Target: DUF3572 family protein, from Hyphomicrobiales.

Target sequence: MPIKERPAERARADDIALQALTFLAGDAERIAGFLEATGLDPSGLRDAVKRADFGAGVLAYLLSDEPLLLVFCAHASVEPATVSRAHDLLSPPVDPDSVVRRAH

Starting nanobody (each chain is numbered sequentially): QVQLQESGGGLVQAGGSLRLSCAASGTPISLNDMGWYRQAPGKQREWVAGIRSSGITYYADFVKGRFTISRDNAKNTVFLQMNSLKPEDTAVYYCNRLITGEFQFAGPWGKGTQVTVSS

Here is the predicted structure of the unmutated complex.
């Protein structure tokens, strides 16, 4: 019988995303890289953090950059696969219409 | 930083098949959700297929069972098997991360691979 997700696993995913944001924000070069990749400026970041899909976006950024991901994983004492699972838990449901609109 | 190289395109007659490849470097695709997209001349880029890191697959409605997305994590490569090709499938095909949210990072697009289906 597979181990199924529990409320604690979703809470851990949120916590991992918060740790990832804190990790990025704690270093000027790291946060600048994130802002550049996402097209956000500082005021846009302030609004973005309030959105439900923001945590998934932070984790997607780390998952796209293995060297940075590994530094974060060492910092947070988590494995890369754990970050990937957290991203999956936080990601919006796949909606073909939504995916097409943002493929730009 | 991630680099993606699409290949496998070409000229094929309607009803034919092609297998596209997307070789990735700079990140393990095993940890990432990946997708295929296409852009025909004068049209916007559109999503074709997606595959989650878990292996779950998704397809645009127009695919209608003709295409299959897959991955080989050991080769860090994503594939698109395209069967029963139609002239309407003519486009440049791109791979990238599967974009499902407003802040999902797509990264830079590659040059893509041209698929041309003659009638």
């Amino acid at each position: 019988m597979p181990i199924k997700e529990r409320p604690a696993e979703r809470a851990r995913a949120d916590d991992i995303a918060l740790q990832a944001l804190t990790f990025l924000a704690g270093d000027a070069e790291r946060i600048a890289g994130f802002l550049e990749a996402t097209g956000l400026d500082p005021s846009g970041l302030r609004d973005a953090v309030k959105r439900a899909d923001f945590g998934a976006g932070v984790l997607a950024y780390l998952l796209s950059d293995e060297p940075l991901l590994l530094v974060f994983c060492a910092h947070a004492s988590v494995e890369p696969a754990t970050v990937s699972r957290a991203h999956d838990l936080l990601s919006p449901p796949v909606d073909p219409d939504s995916v097409v609109r943002r493929a730009h | 930083q991630v680099q993606l190289q699409e290949s496998g395109g070409g000229l094929v007659q309607a009803g034919g098949s092609l297998r596209l490849s997307c070789a990735a470097s700079g990140t393990p695709i095993s940890l990432n959700d990946m997708g295929w997209y296409r852009q025909a001349p004068g049209k916007q880029r559109e999503w074709v297929a997606g595959i989650r890191s878990s292996g779950i697959t998704y397809y645009a409605d127009f695919v209608k069972g003709r295409f299959t997305i897959s991955r080989d994590n050991a080769k860090n490569t994503v594939f698109l098997q395209m069967n029963s090709l139609k002239p309407e499938d003519t486009a440049v095909y791109y791979c990238n991360r599967l974009i499902t949210g407003e802040f999902q990072f797509a990264g830079p697009w590659g040059k893509g691979t041209q698929v041309t289906v003659s009638s």

All structures and binding effects here are computed, not measured.

Entry for the binder variant with threonine 100 to leucine and phenylalanine 103 to glutamate. Predicted verdict: impaired binder. In the starting design's CDR3, Thr100 only grazes the target, while Phe103 rests against target Leu40, Ala48, Arg51, Asp53 and Phe54. The candidate cannot be placed reliably, but glutamate probably suits neither the nonpolar residues nor acidic Asp53. The start remains the working design.

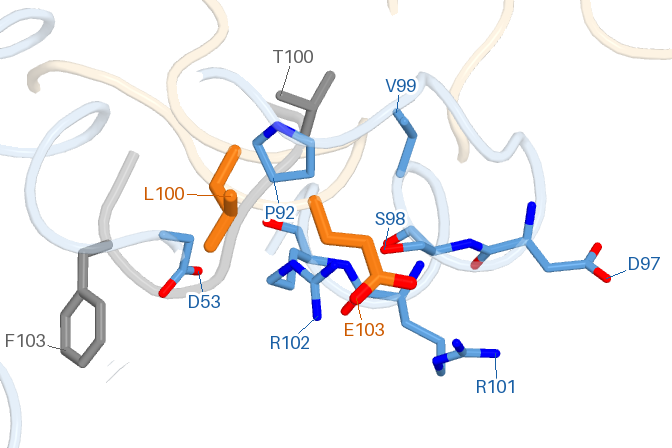
Threonine 100 to leucine and phenylalanine 103 to glutamate, overlaid on the earlier pose, with old side chains gray, new ones orange and target residues, including Asp53 and Val99, blue. Here and below, any dashes link polar atoms that lie close in one sampled model; the text goes by what most predictions agree on, which may be fewer bonds.

As far as binding goes, leucine 31 to valine with threonine 100 to asparagine is predicted to be highly detrimental. Binder Leu31, in CDR1, lies against target Pro80 and Ser84, and its backbone hydrogen-bonds to that serine. Valine may be too short, though no dependable pose emerges to show it.

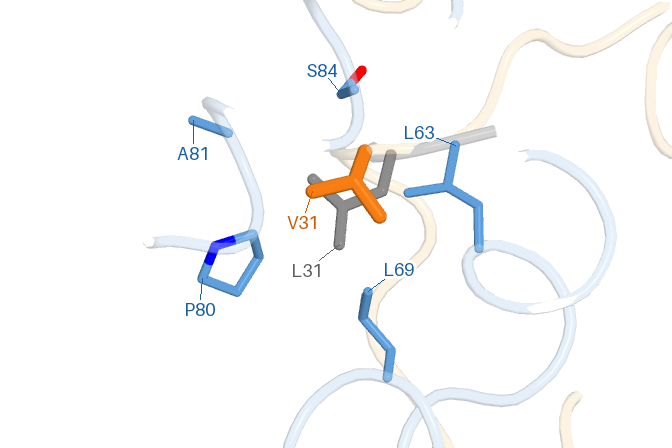
Leucine 31 to valine, near target Leu63, Pro80 and Ser84.

Computed outcome of arginine 52 to glycine and glutamine 104 to glutamate: greatly destabilizes the complex. Binder Arg52, in CDR2, forms a salt bridge with target Asp88, while binder Gln104 touches target Ala60 and hydrogen-bonds to His87. The new arrangement is uncertain, but glycine cannot keep the salt bridge, a likely cost.

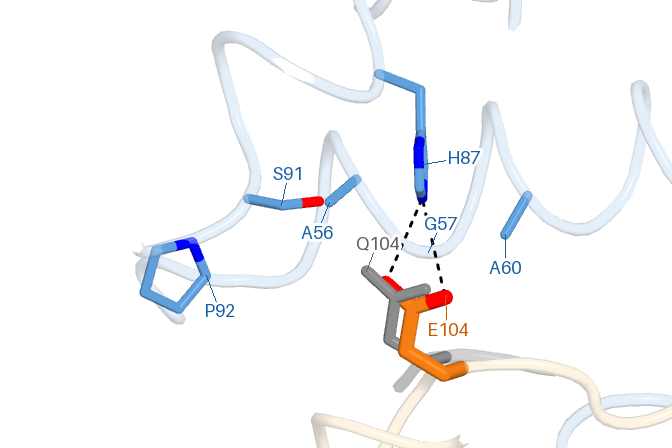
Glutamine 104 to glutamate, near target Ala60 and His87.

The candidate with asparagine 32 to arginine and arginine 52 to isoleucine is set against the working design, and its predicted binding is far inferior. It finds no reliable position. Isoleucine cannot pair with target Asp88, and arginine may be too long to reproduce binder Asn32's hydrogen bond to the backbone of target Leu63.

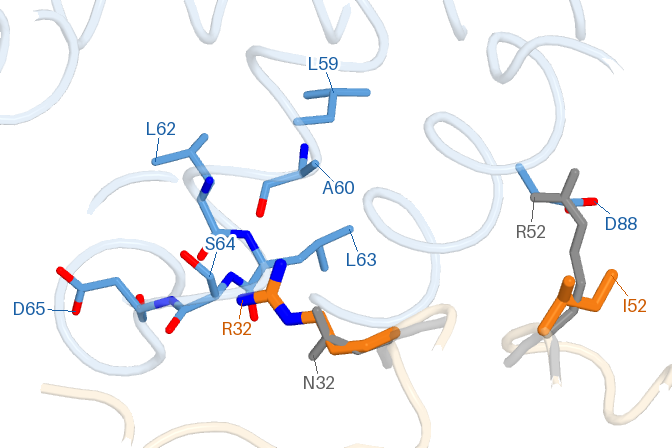
Asparagine 32 to arginine and arginine 52 to isoleucine, overlaid on the earlier pose near target Leu63 and Asp88.

Here's my read on phenylalanine 103 to leucine with phenylalanine 105 to serine: probably a large loss in predicted affinity. Both CDR3 rings go, the first from beside target Leu40 and Phe54, the second from target Ala37. Reduced nonpolar coverage is a plausible cause, although the new contacts are unresolved.

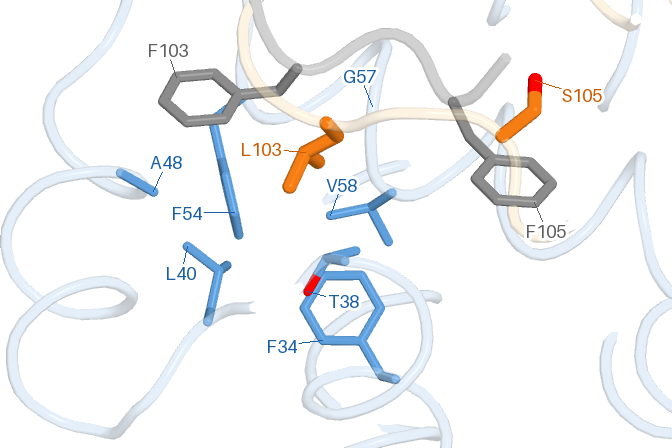
Phenylalanine 103 to leucine and phenylalanine 105 to serine, near target Thr38, Leu40 and Phe54.

Entry for asparagine 32 to tyrosine with phenylalanine 105 to tryptophan. Predicted verdict: severely impaired binder. The original residues sit against target Leu63 and Ala37, respectively. Both replacements are bulkier and may crowd these helical surfaces, but no trustworthy pose is available to check.

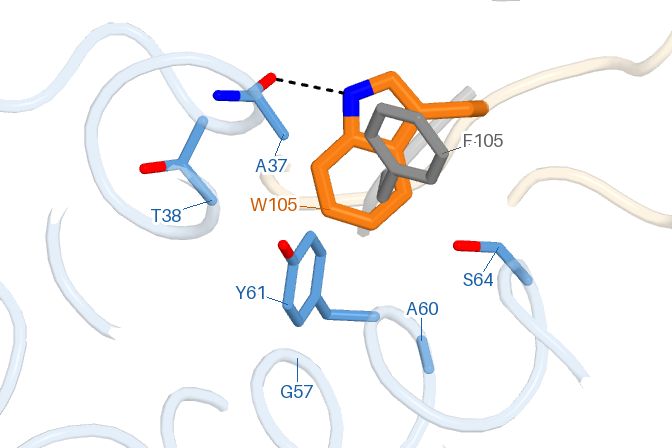
Phenylalanine 105 to tryptophan, near target Ala37 and Tyr61.

For modelled binding, glycine 101 to glutamine with phenylalanine 103 to leucine is strongly detrimental. The backbone of binder Gly101 hydrogen-bonds to target Arg102. With the candidate's placement unclear, I can only suspect that glutamine disturbs the loop or that leucine underfills the ring's site.

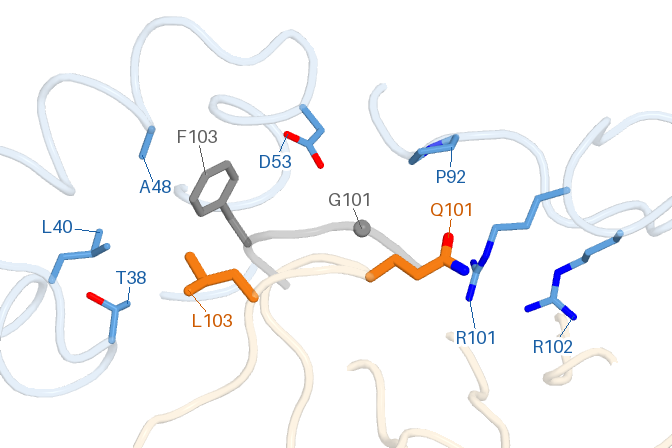
Glycine 101 to glutamine and phenylalanine 103 to leucine, near target Leu40, Asp53 and Arg102.

Predicted outcome of isoleucine 99 to proline and glutamate 102 to isoleucine: stabilizes the complex. Binder Pro99 settles against target Val99, which isoleucine only brushed. Binder Ile102 keeps the backbone hydrogen bond to target Asp53 and adds packing on Arg51. Binder Thr100 now meets target Ala56 and hydrogen-bonds to His87, and binder Asp33 is no longer close to the like-charged target Asp88, though binder Phe103 leaves target Arg51. Proline may brace CDR3, and shedding a negative charge near Asp53 may help. This becomes the working design.

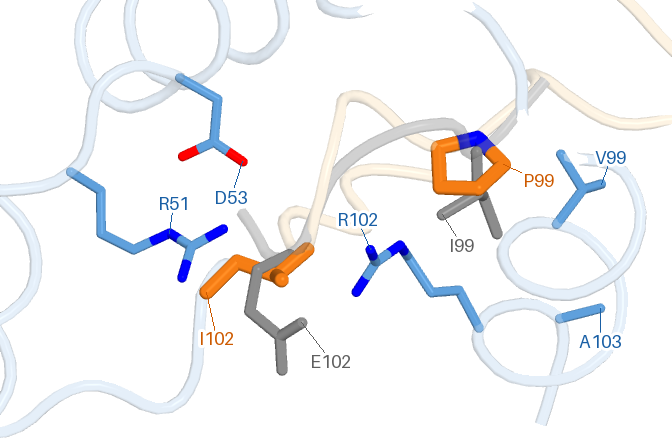
Isoleucine 99 to proline and glutamate 102 to isoleucine, near target Arg51, Asp53 and Val99.

Set against the working design, threonine 100 to histidine with phenylalanine 105 to aspartate gives far inferior predicted binding. Binder Phe105 by now lies against target Thr38, Gly57, Ala60 and Tyr61, where a charge is probably costly to bury. Histidine may not fit Thr100's place beside target Ala56 and His87. Neither replacement can be located confidently.

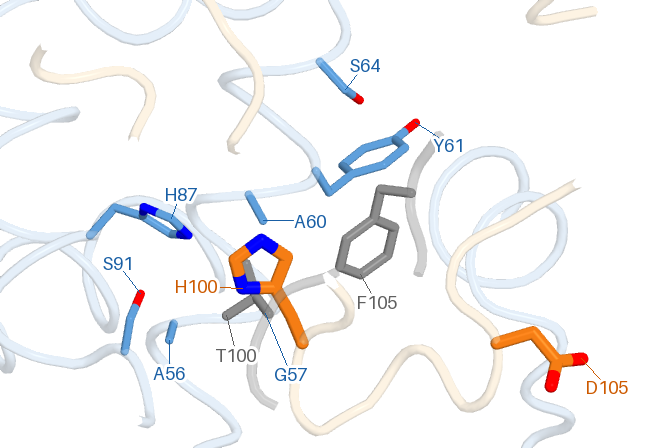
Threonine 100 to histidine and phenylalanine 105 to aspartate, near target Ala56, Tyr61 and His87.

My read on leucine 31 to histidine with aspartate 33 to isoleucine: probably a steep drop in computed affinity. Binder Leu31 covers target Leu63, Pro80 and Ser84, whereas binder Asp33 hardly reaches target His87. Polar histidine may suit the leucine's patch poorly, but the pose is unresolved and either change could be responsible.

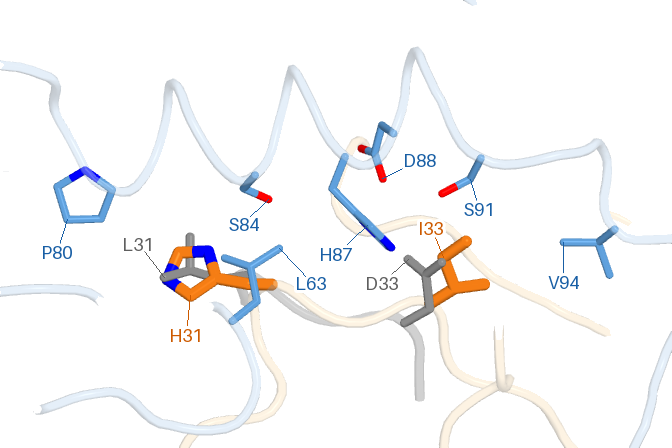
Leucine 31 to histidine and aspartate 33 to isoleucine, near target Pro80, Ser84 and His87.

Entry for isoleucine 102 to threonine with phenylalanine 103 to isoleucine. Modelled verdict: greatly impaired binder. In the working design, Ile102 leans on target Arg51, and Phe103 on target Thr38, Asp53, Phe54 and Gly57. No convincing pose forms, perhaps because the smaller side chains cannot cover this surface.

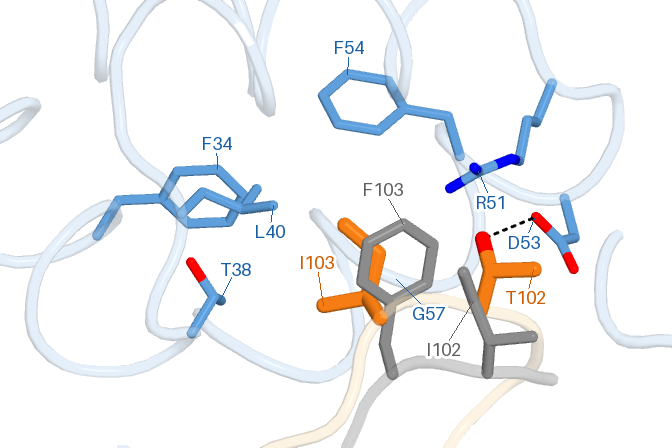
Isoleucine 102 to threonine and phenylalanine 103 to isoleucine, near target Thr38, Arg51 and Phe54.

As far as binding goes, arginine 97 to glutamate with glycine 101 to proline is expected to be very detrimental. Binder Arg97 touches target Ser64 and hydrogen-bonds to the Ala60 backbone, while binder Gly101 now only skims the target. Glutamate cannot replace arginine as a donor, and proline may distort CDR3, though the resulting geometry is uncertain.

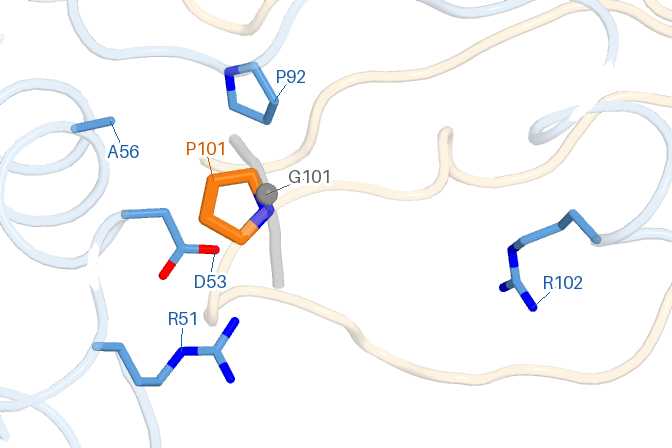
Glycine 101 to proline, near target Asp53 and Pro92.

Computed outcome of leucine 31 to histidine and isoleucine 102 to valine: strongly destabilizes the complex. The binder shifts. Its His31 still meets target Leu63 and Pro80, adds Leu69 and hydrogen-bonds to Ser84. Its Val102 touches target Phe54, giving up the Arg51 packing and Asp53 hydrogen bond. Binder Thr27 and Arg97 lose their bonds to the target backbone. These losses seem to outweigh gains such as a hydrogen bond from binder Ser54 to target Asp88.

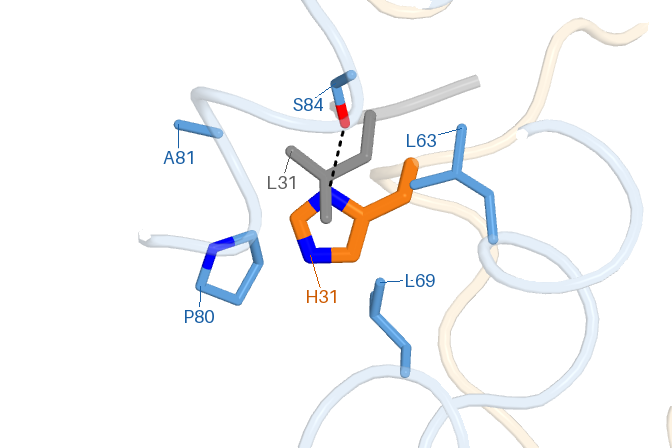
Leucine 31 to histidine, near target Leu63, Leu69, Pro80 and Ser84.

The candidate with proline 28 to asparagine and aspartate 33 to proline is compared with the working design, and its predicted binding is superior. Binder Asn28 retains little of proline's contact with target Glu66, but binder Pro33 now presses against target His87. Binder Ser54 hydrogen-bonds to target Asp88, and binder Thr100 and Phe105 reach target Ala60 and Ser64, respectively. Binder Thr27 and Arg97 lose their backbone partners here too, so those bonds look dispensable, and Pro99 loosens from target Val99. Removing an acid from the vicinity of target Asp88 may help. Both changes are carried forward.

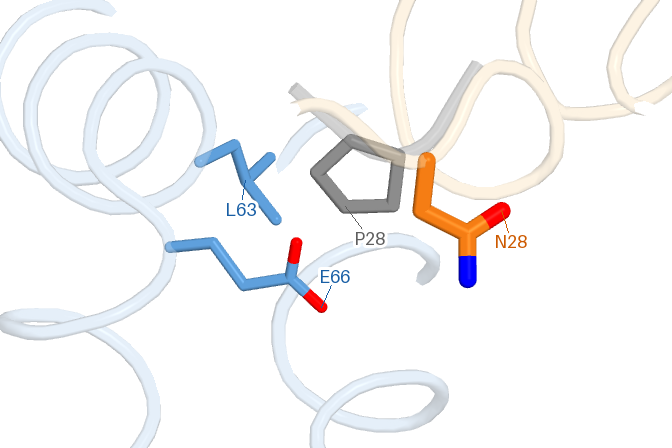
Proline 28 to asparagine, near target Leu63 and Glu66.

Here's my read on serine 53 to alanine with isoleucine 102 to leucine: probably a loss in predicted affinity. Leucine preserves the contacts with target Arg51 and Asp53. Alanine drops the hydrogen bond to target Ser84, and target Asp88 loses its bond to binder Ser54 and its backbone bond to binder Arg52. The weakened CDR2 network seems the likelier cause.

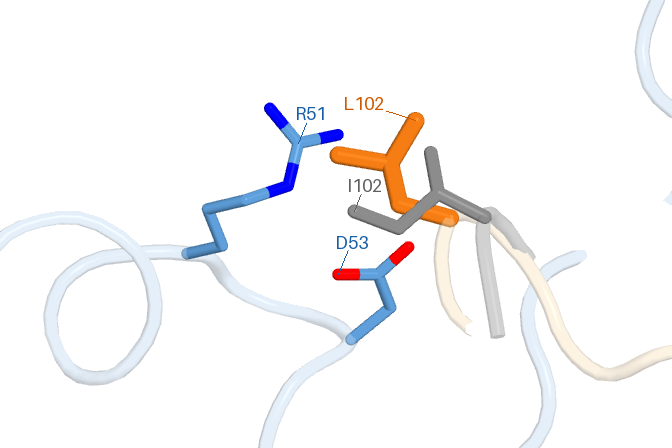
Isoleucine 102 to leucine, near target Arg51 and Asp53.

Entry for alanine 106 to proline with glycine 107 to alanine. Predicted verdict: improved binder. Neither CDR3 position holds a steady target contact, before or after. Binder Tyr37 and Pro99 gain packing on target Val99, while binder Trp47 loses target Val100 and binder Thr100 loses target Ala60. These trades do not clearly explain the gain, which may come from a stiffer loop. This becomes the working design.

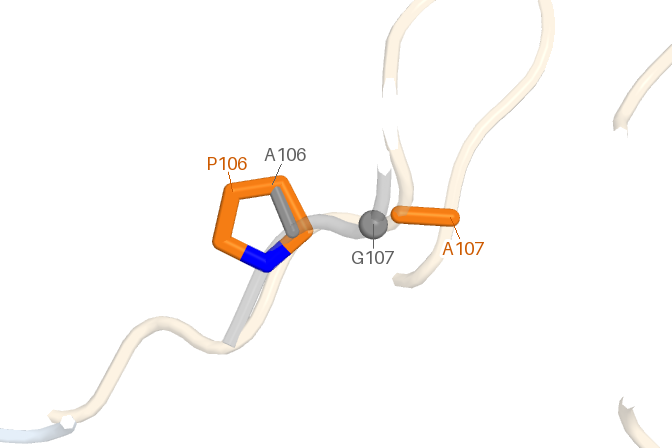
Alanine 106 to proline and glycine 107 to alanine, with no target residue close enough to draw.

For predicted binding, leucine 31 to glycine with asparagine 32 to aspartate is highly detrimental. Glycine removes the side chain resting on target Pro80 and Ser84, and aspartate lacks the amide that likely donates to the backbone of target Leu63. No reliable pose results.

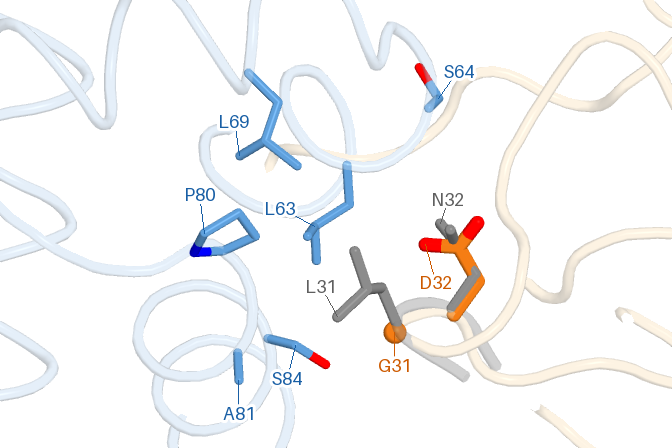
Leucine 31 to glycine and asparagine 32 to aspartate, overlaid on the earlier pose near target Leu63, Pro80 and Ser84.

The best design, predicted to bind far better than the start, carries Asn28, Pro33, Pro99, Ile102, Pro106 and Ala107: QVQLQESGGGLVQAGGSLRLSCAASGTNISLNPMGWYRQAPGKQREWVAGIRSSGITYYADFVKGRFTISRDNAKNTVFLQMNSLKPEDTAVYYCNRLPTGIFQFPAPWGKGTQVTVSS

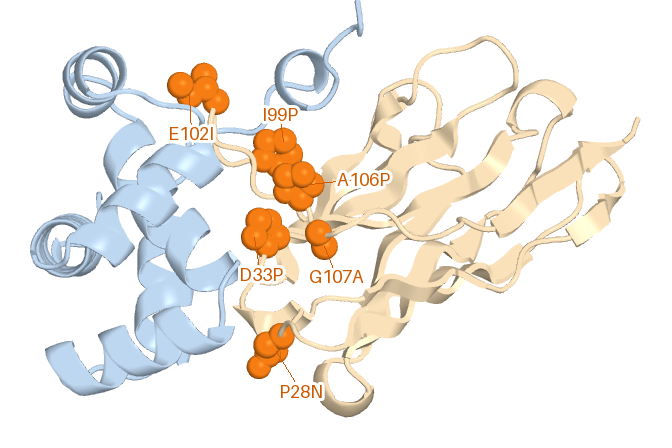
The final complex, with the target pale blue, the binder pale orange and changed side chains as orange spheres.

The predictions favor nonpolar packing on the target's helices: binder Phe103 against target Thr38 and Phe54, binder Phe105 against target Ala37 and Tyr61, and binder Leu31 against target Pro80. They also favor specific polar partners: Asn32 for the target's Leu63 backbone, Arg52 and Ser54 for its Asp88, Ser53 for its Ser84, and Thr100 for its His87. Binder Ile102 and Pro33 appear preferable to the original acids, and prolines at 99 and 106 may steady CDR3, while framework Tyr37, Trp47 and Tyr58 support the target's Val94 to Val99 stretch.

Changes come in pairs throughout, so individual roles remain inferences. With that caveat, the predictions disfavor replacing either CDR3 phenylalanine or Arg52, shrinking Leu31 or making it polar, enlarging positions 32, 100 or 101, and placing acids at 32, 97 or 103 to 105.